# Reshaping a nanobody against Cmr5

A phenylalanine projects from a helix of our target, the CRISPR type III-B/RAMP module-associated protein Cmr5, and the starting nanobody gathers around its ring. All structures and shifts in binding described here are computational predictions rather than experimental observations.

Target sequence: MNKRIEQMIPLAFSAVEESQGLVENGAISKQYNGYIASFGASVVLSGMLMSLIYNHRNSTDQHRVRSEKDKSPLFRALFQVVKQYRNDTASQSGDLLAYYQACTDKRLLKSQIMDAAVAIKLVVRTFKLVD

Starting nanobody: QVQLQESGGGLVQAGGSLRLSCKASGISVSRFFMTWYRQAPGKERELVALISQKGSQLTVDSVKGRFTISRDNVQNTVYLEMNNLKPEDTAVYYCNAVSVKTRVSYWGQGTQVTVSS

Folding the sequences together gives this model.
Amino acid sequence: MNKRIEQMIPLAFSAVEESQGLVENGAISKQYNGYIASFGASVVLSGMLMSLIYNHRNSTDQHRVRSEKDKSPLFRALFQVVKQYRNDTASQSGDLLAYYQACTDKRLLKSQIMDAAVAIKLVVRTFKLVD
Amino acid sequence: QVQLQESGGGLVQAGGSLRLSCKASGISVSRFFMTWYRQAPGKERELVALISQKGSQLTVDSVKGRFTISRDNVQNTVYLEMNNLKPEDTAVYYCNAVSVKTRVSYWGQGTQVTVSS
């Protein structure tokens, strides 16, 4: 496990537990475990910007397919991990997509987002997963 | 004034068991992310197990099923139960407390675990 992922694990626990709708009754939907894995694959295949755009659209109720859960709790947690790791208290961005678009050093931010996704995946698997 | 005191290390034969303790003073273990790290000679310090403020537990794959982290809020102590020990587990084990909100971190002095074959 790389050191950045290790440093992100406490942040991921905090973010996952604090993201409204992610942990419910001590459990996390199995769909969120799938969504975080799918996001990582999407970045490899389609790049960071397109992956964030796709998941941003699926976070809104108007564009979510009937069988999918709202992904926004997961992407709020991901954004929180990244901002806390970077110690970025000054940003005005409201979500990870806007934050990525505003960032000048996108190569570093991409790697930090990917490590944060791994940390969140590890943390999600420590909870009871329900259907 | 914050102190983390590890104990319970020692020499044990492979397949044996040990229980490490980390007694805290100056902080409440329930308000921190409590982590066990280890450092083998010539290697970087690595995460072994973590317990969150709400009691969620994480162990790394190399020790999963063998090591268990736990917390006793009354005794203000965190434990690492180590079973089926292997020579590869030989290291100095460190207790660490992290507050995400205040960004403070505290370390214990470490306790030696030596596993003979």

Numbering is sequential along each chain, not by an antibody scheme. The ring is target F13, contacted by nanobody F33 in CDR1 and by L50, S52, S56 and L58 in CDR2. In CDR3, V100 rests on target P10 and L11, while R103 reaches target Q84 and N87. Each design is made from, and compared with, the best so far, called the parent sequence.

## Design 1: L50R, S52V

With L50R and S52V, predicted affinity falls sharply. In the parent sequence, L50 lies against target P10 and F13, and S52 also meets the ring. The variant cannot be placed reliably, so its contacts are unknown, but burying a charged arginine on that nonpolar patch would plausibly be costly.

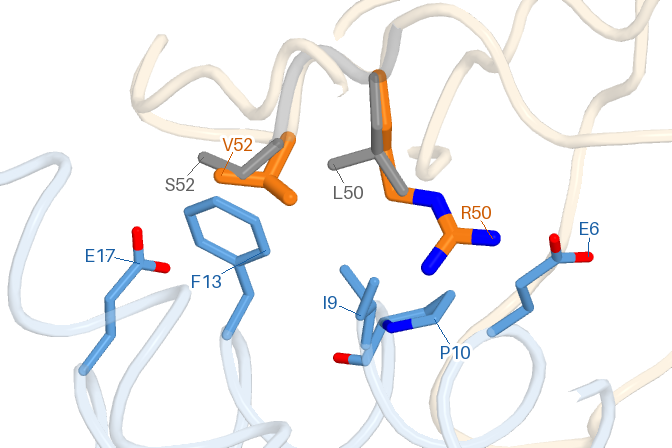
L50R and S52V overlaid on the parent pose near target P10 and F13, with old side chains gray, new ones orange and target residues blue. These views use one predicted model apiece and draw its polar contacts as dashes; the discussion ignores those that don't recur across predictions.

## Design 2: S56K, Q57Y

The design carrying S56K and Q57Y is predicted to bind better. Lysine keeps serine's contact with target F13 and extends to target F127, suggesting that its long aliphatic stem suits these aromatic rings. Y57, like the glutamine, only grazes target T126. Elsewhere, nanobody K54 gains a salt bridge to target E17, and nanobody R45 a backbone hydrogen bond to target K3. Both changes enter the parent sequence.

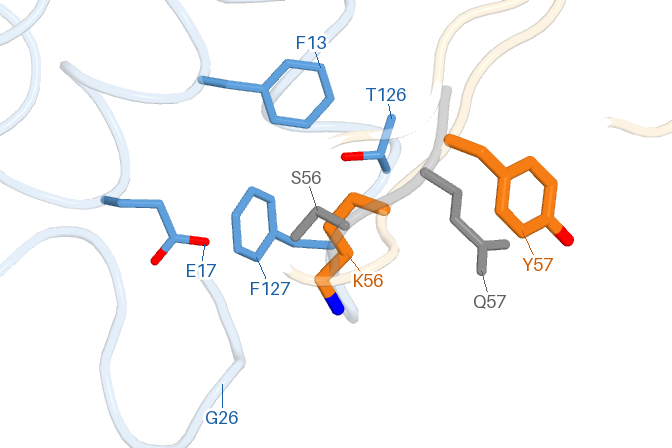
S56K and Q57Y with target F13, E17, T126 and F127.

## Design 3: S52T, K56V

Combining S52T with K56V lowers predicted affinity. Threonine meets target F13 as serine does, whereas valine holds F13 but loses target F127. The hydrogen bond from nanobody R45 also disappears. The shorter reach at position 56 seems the likelier cause, and neither change is kept.

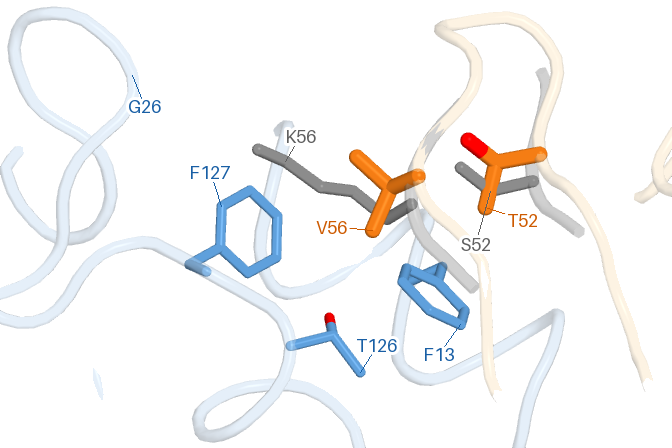
K56V and S52T beside target F13, T126 and F127.

## Design 4: L50W, K54G

L50W and K54G give a nanobody predicted to bind worse. The leucine covers target I9, P10 and F13, but tryptophan lies against target M1, E6 and I9, as though too bulky for the original space. Glycine gives up the salt bridge to target E17, and nanobody L47 loses a backbone hydrogen bond to target E6. Either change could contribute.

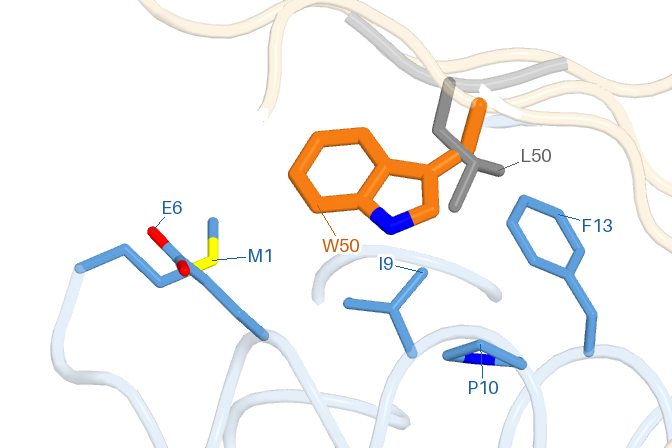
L50W with target M1, E6, I9, P10 and F13.

## Design 5: S52T, K56R, V100I

When S52T, K56R and V100I are made together, predicted affinity rises. Arginine retains target F13 and F127, adds packing and a backbone hydrogen bond at target T126, and forms a salt bridge with target E17. Its flat, charged guanidinium group is well suited to a place where aromatic rings and oxygen acceptors adjoin.

T52 still meets target F13, and I100 covers target P10 and L11 as valine does. The contacts therefore point to arginine, although its effect is not isolated. All three changes are carried forward into the new parent sequence.

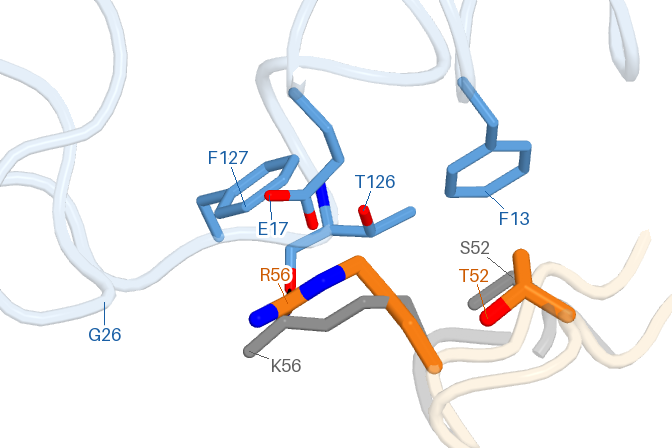
K56R and S52T with target F13, E17, T126 and F127.

## Design 6: F33S, L50I, Y57S

F33S, L50I and Y57S bring predicted affinity down. Nanobody F33 spans target P10 and F13, while serine scarcely reaches P10. Isoleucine at 50 trades target F13 for I9, and position 57 stays peripheral. Thinner nonpolar cover over the target's ring is a reasonable explanation.

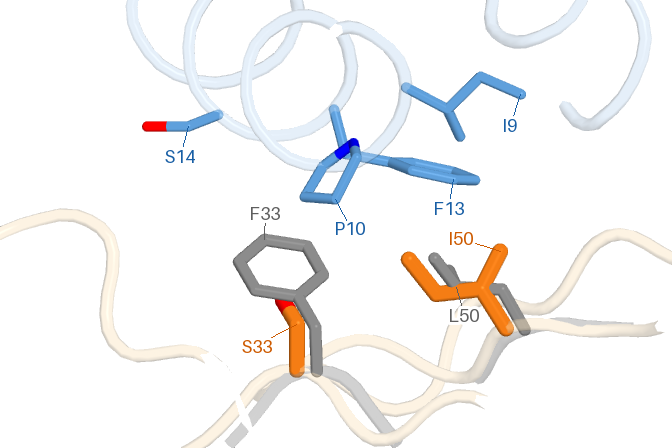
L50I and F33S near target I9, P10 and F13.

## Design 7: F33L, L58F, I100R

The combination of F33L, L58F and I100R is predicted to bind much worse. L33 loses target F13, and F58 exchanges target L122 and T126 for I9. R100 leaves target P10 and L11 to pair with target E18, while nanobody E46 comes close to the like charge of target E6. The new salt bridge apparently cannot repay so much disturbance.

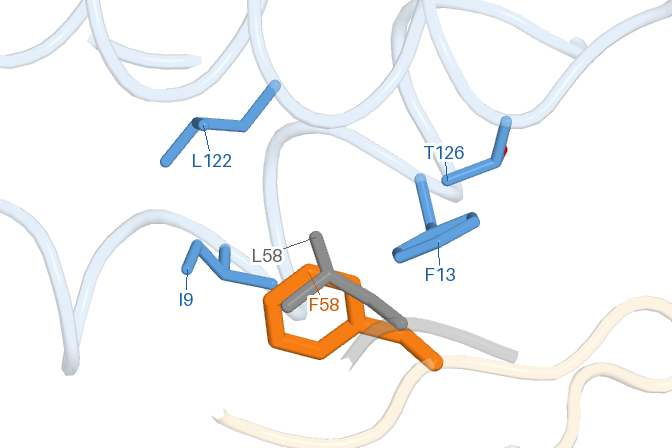
L58F among target I9, F13, L122 and T126.

## Design 8: F32Y, Y57I

After F32Y and Y57I, predicted affinity is essentially unchanged. Neither aromatic residue at 32 makes a lasting target contact, and isoleucine at 57 brushes target T126 just as tyrosine does. Both positions seem to lie outside the main interface. The parent sequence stays as it is.

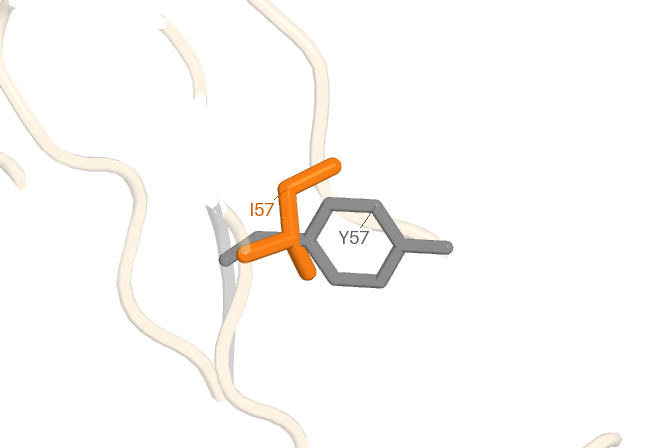
Y57I, with no target residue near enough to draw.

## Design 9: Y57I, T102L

Pairing Y57I with T102L also leaves predicted affinity about level. Position 57 remains at the fringe of target T126, and neither threonine nor leucine at 102 settles against the target. Added hydrophobicity presumably earns little with no surface to bury against, and the changes are not retained.

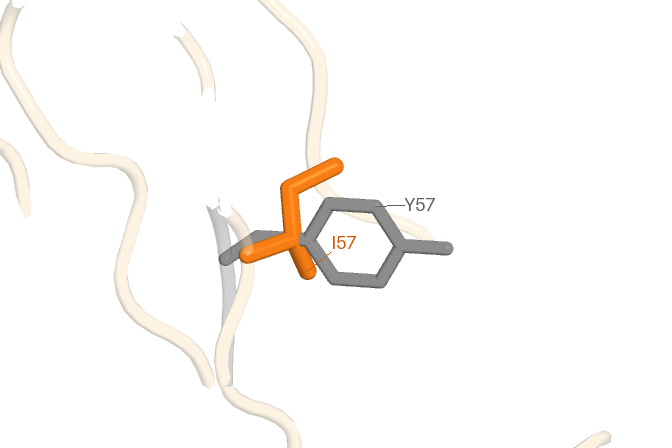
Y57I in close-up, with no target residue in drawing range.

## Design 10: L50F, R56K

With L50F and R56K, predicted affinity drops steeply. Position 50 moves from target P10 and F13 to target I9 and T126. Lysine still touches target T126 and F127 but lacks arginine's F13 contact, salt bridge and backbone hydrogen bond. Nanobody L58 loses target F13 too. Because lysine does reach that ring in design 2, the larger residue at 50 may be unsettling its neighbours.

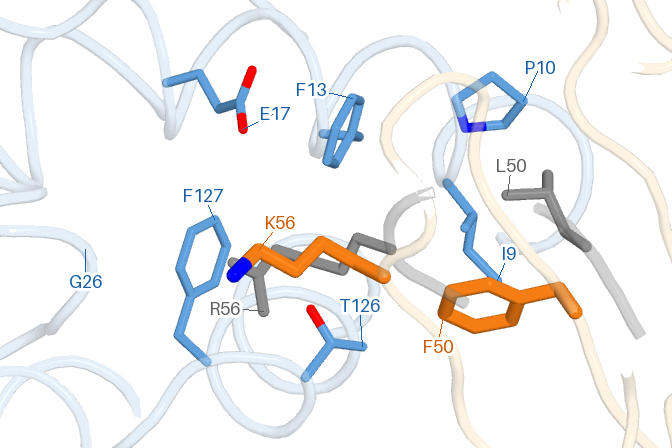
R56K and L50F with target I9, P10, F13, E17, T126 and F127.

## Design 11: L58G, I100T, R103I

A nanobody bearing L58G, I100T and R103I is predicted to bind worse. Glycine removes the side chain that spans target F13, L122 and T126, and T100 keeps target P10 but not L11. Arginine's hydrogen bond to the target Q84 backbone and its contact with target N87 give way to isoleucine packing against target L11 and Y85. The whole pose shifts, perhaps because CDR2 and CDR3 lose footholds together.

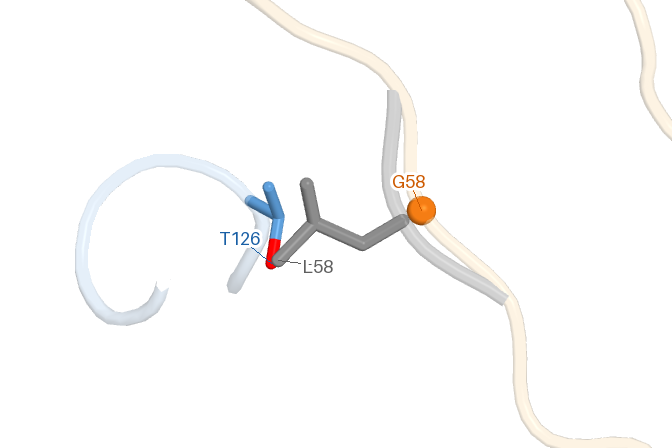
L58G near target T126, with the parent nanobody overlaid on the new pose.

## Design 12: Y57L, L58I, R103P

Y57L, L58I and R103P produce a large fall in predicted affinity. No dependable pose emerges, so only the old contacts offer clues. Proline cannot reproduce arginine's hydrogen bond to target Q84 and may distort CDR3. Isoleucine, branching closer to the backbone, may also fit target F13, L122 and T126 less well than leucine.

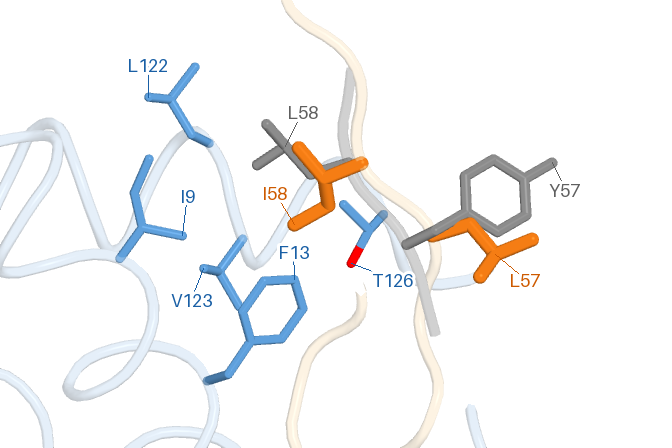
L58I and Y57L overlaid on the parent pose near target F13, L122 and T126.

## Design 13: V29F, K101T

V29F and K101T make little difference to predicted affinity. Neither position engages the target consistently, before or after. Nanobody K54 loses its salt bridge to target E17, which suggests that this pairing is dispensable here, possibly because nanobody R56 also serves that glutamate. The parent sequence stands.

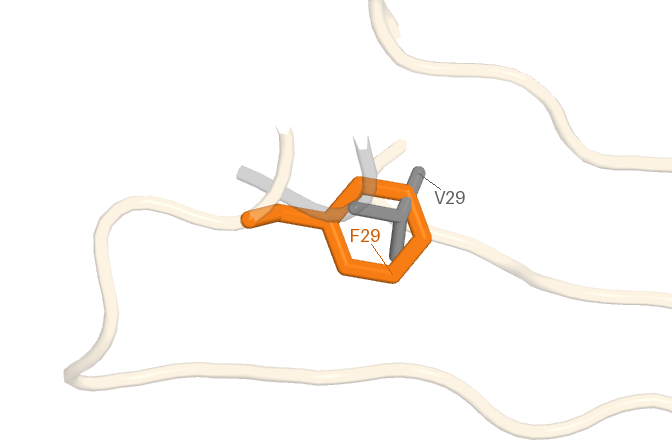
V29F, with no target residue close enough to show.

## Design 14: S28I, S99N, I100T

The design with S28I, S99N and I100T is predicted to bind far worse. Isoleucine at 100 covers target P10 and L11, whereas threonine here only skims P10. Nanobody L50, L58 and R103 also lose contact with target P10, F13 and N87, respectively. Positions 28 and 99 have no persistent target contact in either form, so any effect of theirs is probably indirect, perhaps through loop shape.

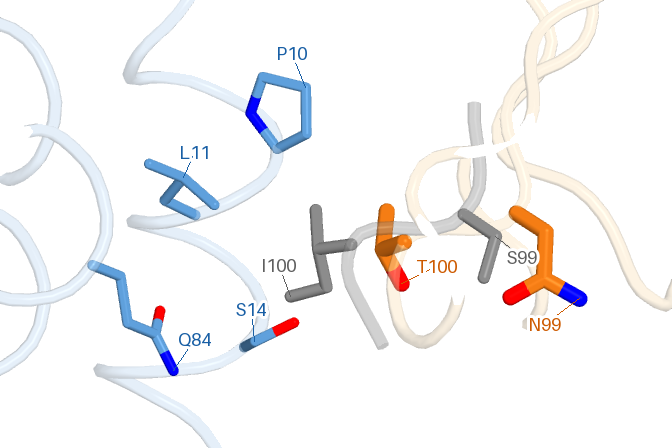
I100T and S99N near target P10, L11, S14 and Q84.

## Design 15: F33L, Y57R

Introducing F33L and Y57R cuts predicted affinity substantially. As in design 7, leucine at 33 keeps target P10 but misses F13. Nanobody L50 also slips off target P10, and L58 off target L122. Since position 57 still only grazes target T126, the missing aromatic ring at 33 is the stronger suspect, though the added charge is not excluded.

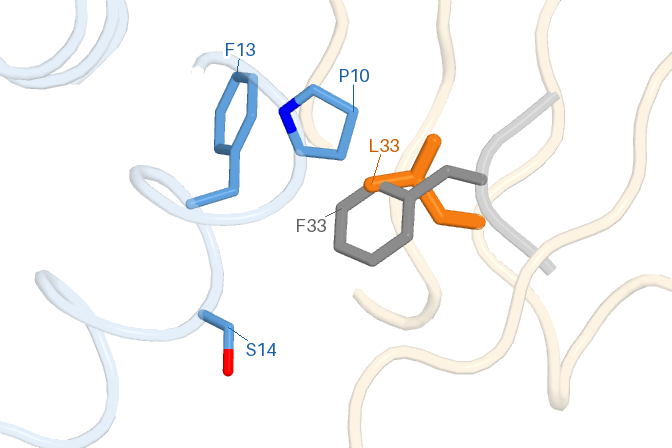
F33L beside target P10, F13 and S14.

## Design 16: I100T, T102E

With I100T and T102E, predicted affinity holds roughly steady. This time threonine preserves isoleucine's contacts with target P10 and L11, while position 102 remains unengaged. Threonine shares the branched shape of valine and isoleucine and can apparently serve here, so it is unlikely to explain the fall in design 14 alone. Neither change is adopted.

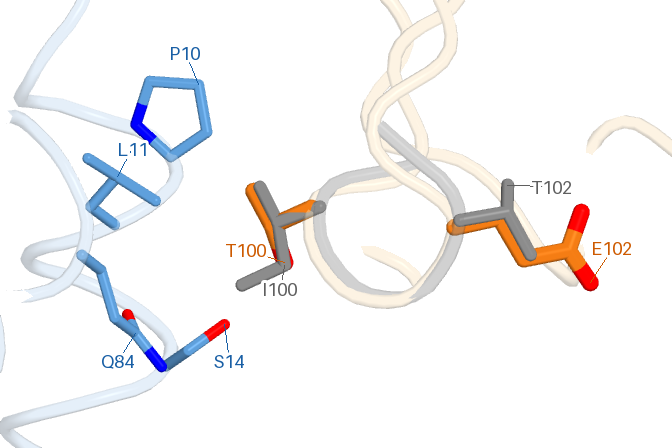
I100T and T102E near target P10, L11, S14 and Q84.

## Design 17: Y57N, I100F

Y57N and I100F yield a design predicted to bind much worse. Its placement is too uncertain to read contacts from. In the parent sequence, Y57 is marginal while I100 sits directly on target P10 and L11, so a phenyl ring at 100 may simply be too large.

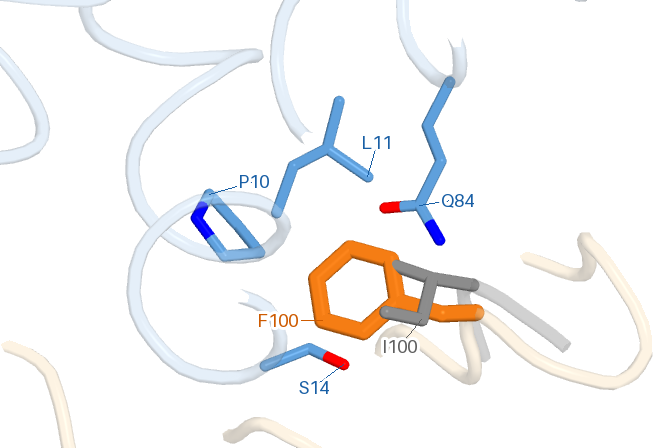
I100F with target P10, L11, S14 and Q84.

## What this target wants

The best sequence overall is design 5, which differs from the start by S52T, S56R, Q57Y and V100I. It is predicted to bind far better than the starting nanobody, with a confidently modelled interface.

Final nanobody: QVQLQESGGGLVQAGGSLRLSCKASGISVSRFFMTWYRQAPGKERELVALITQKGRYLTVDSVKGRFTISRDNVQNTVYLEMNNLKPEDTAVYYCNAVSIKTRVSYWGQGTQVTVSS

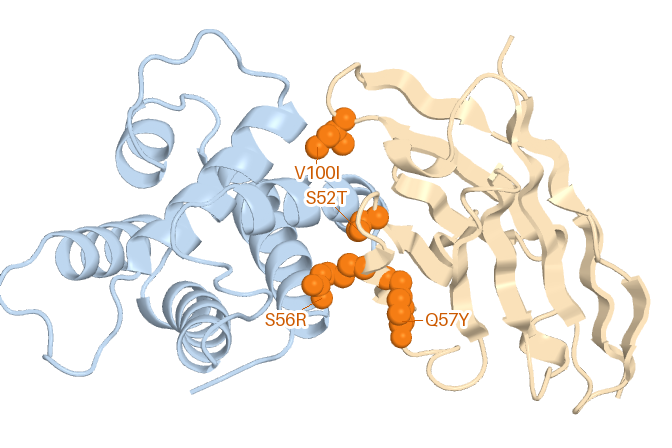
The final complex, with the target pale blue, the nanobody pale orange and side chains that differ from the start as orange spheres.

The predictions favor a close nonpolar collar around target F13 and P10: phenylalanine at nanobody position 33, leucines at 50 and 58, and a small serine or threonine at 52. At 56 they favor arginine, which can lie against target F13 and F127 while pairing with target E17 and bonding to the target T126 backbone. In CDR3, they favor a compact branched residue at 100 over target P10 and L11, and arginine at 103 reaching the target Q84 backbone. Nanobody positions 29, 32, 57, 101 and 102 tolerate at least some variation.

Because every design combines changes, these preferences remain inferences. With that caution, the predictions argue against removing the ring at 33, shortening 56, replacing the leucines at 50 and 58 even with other hydrophobic residues, putting a large side chain at 100, or giving up the arginine at 103. On this surface, they favor matching shape over simply adding hydrophobic bulk.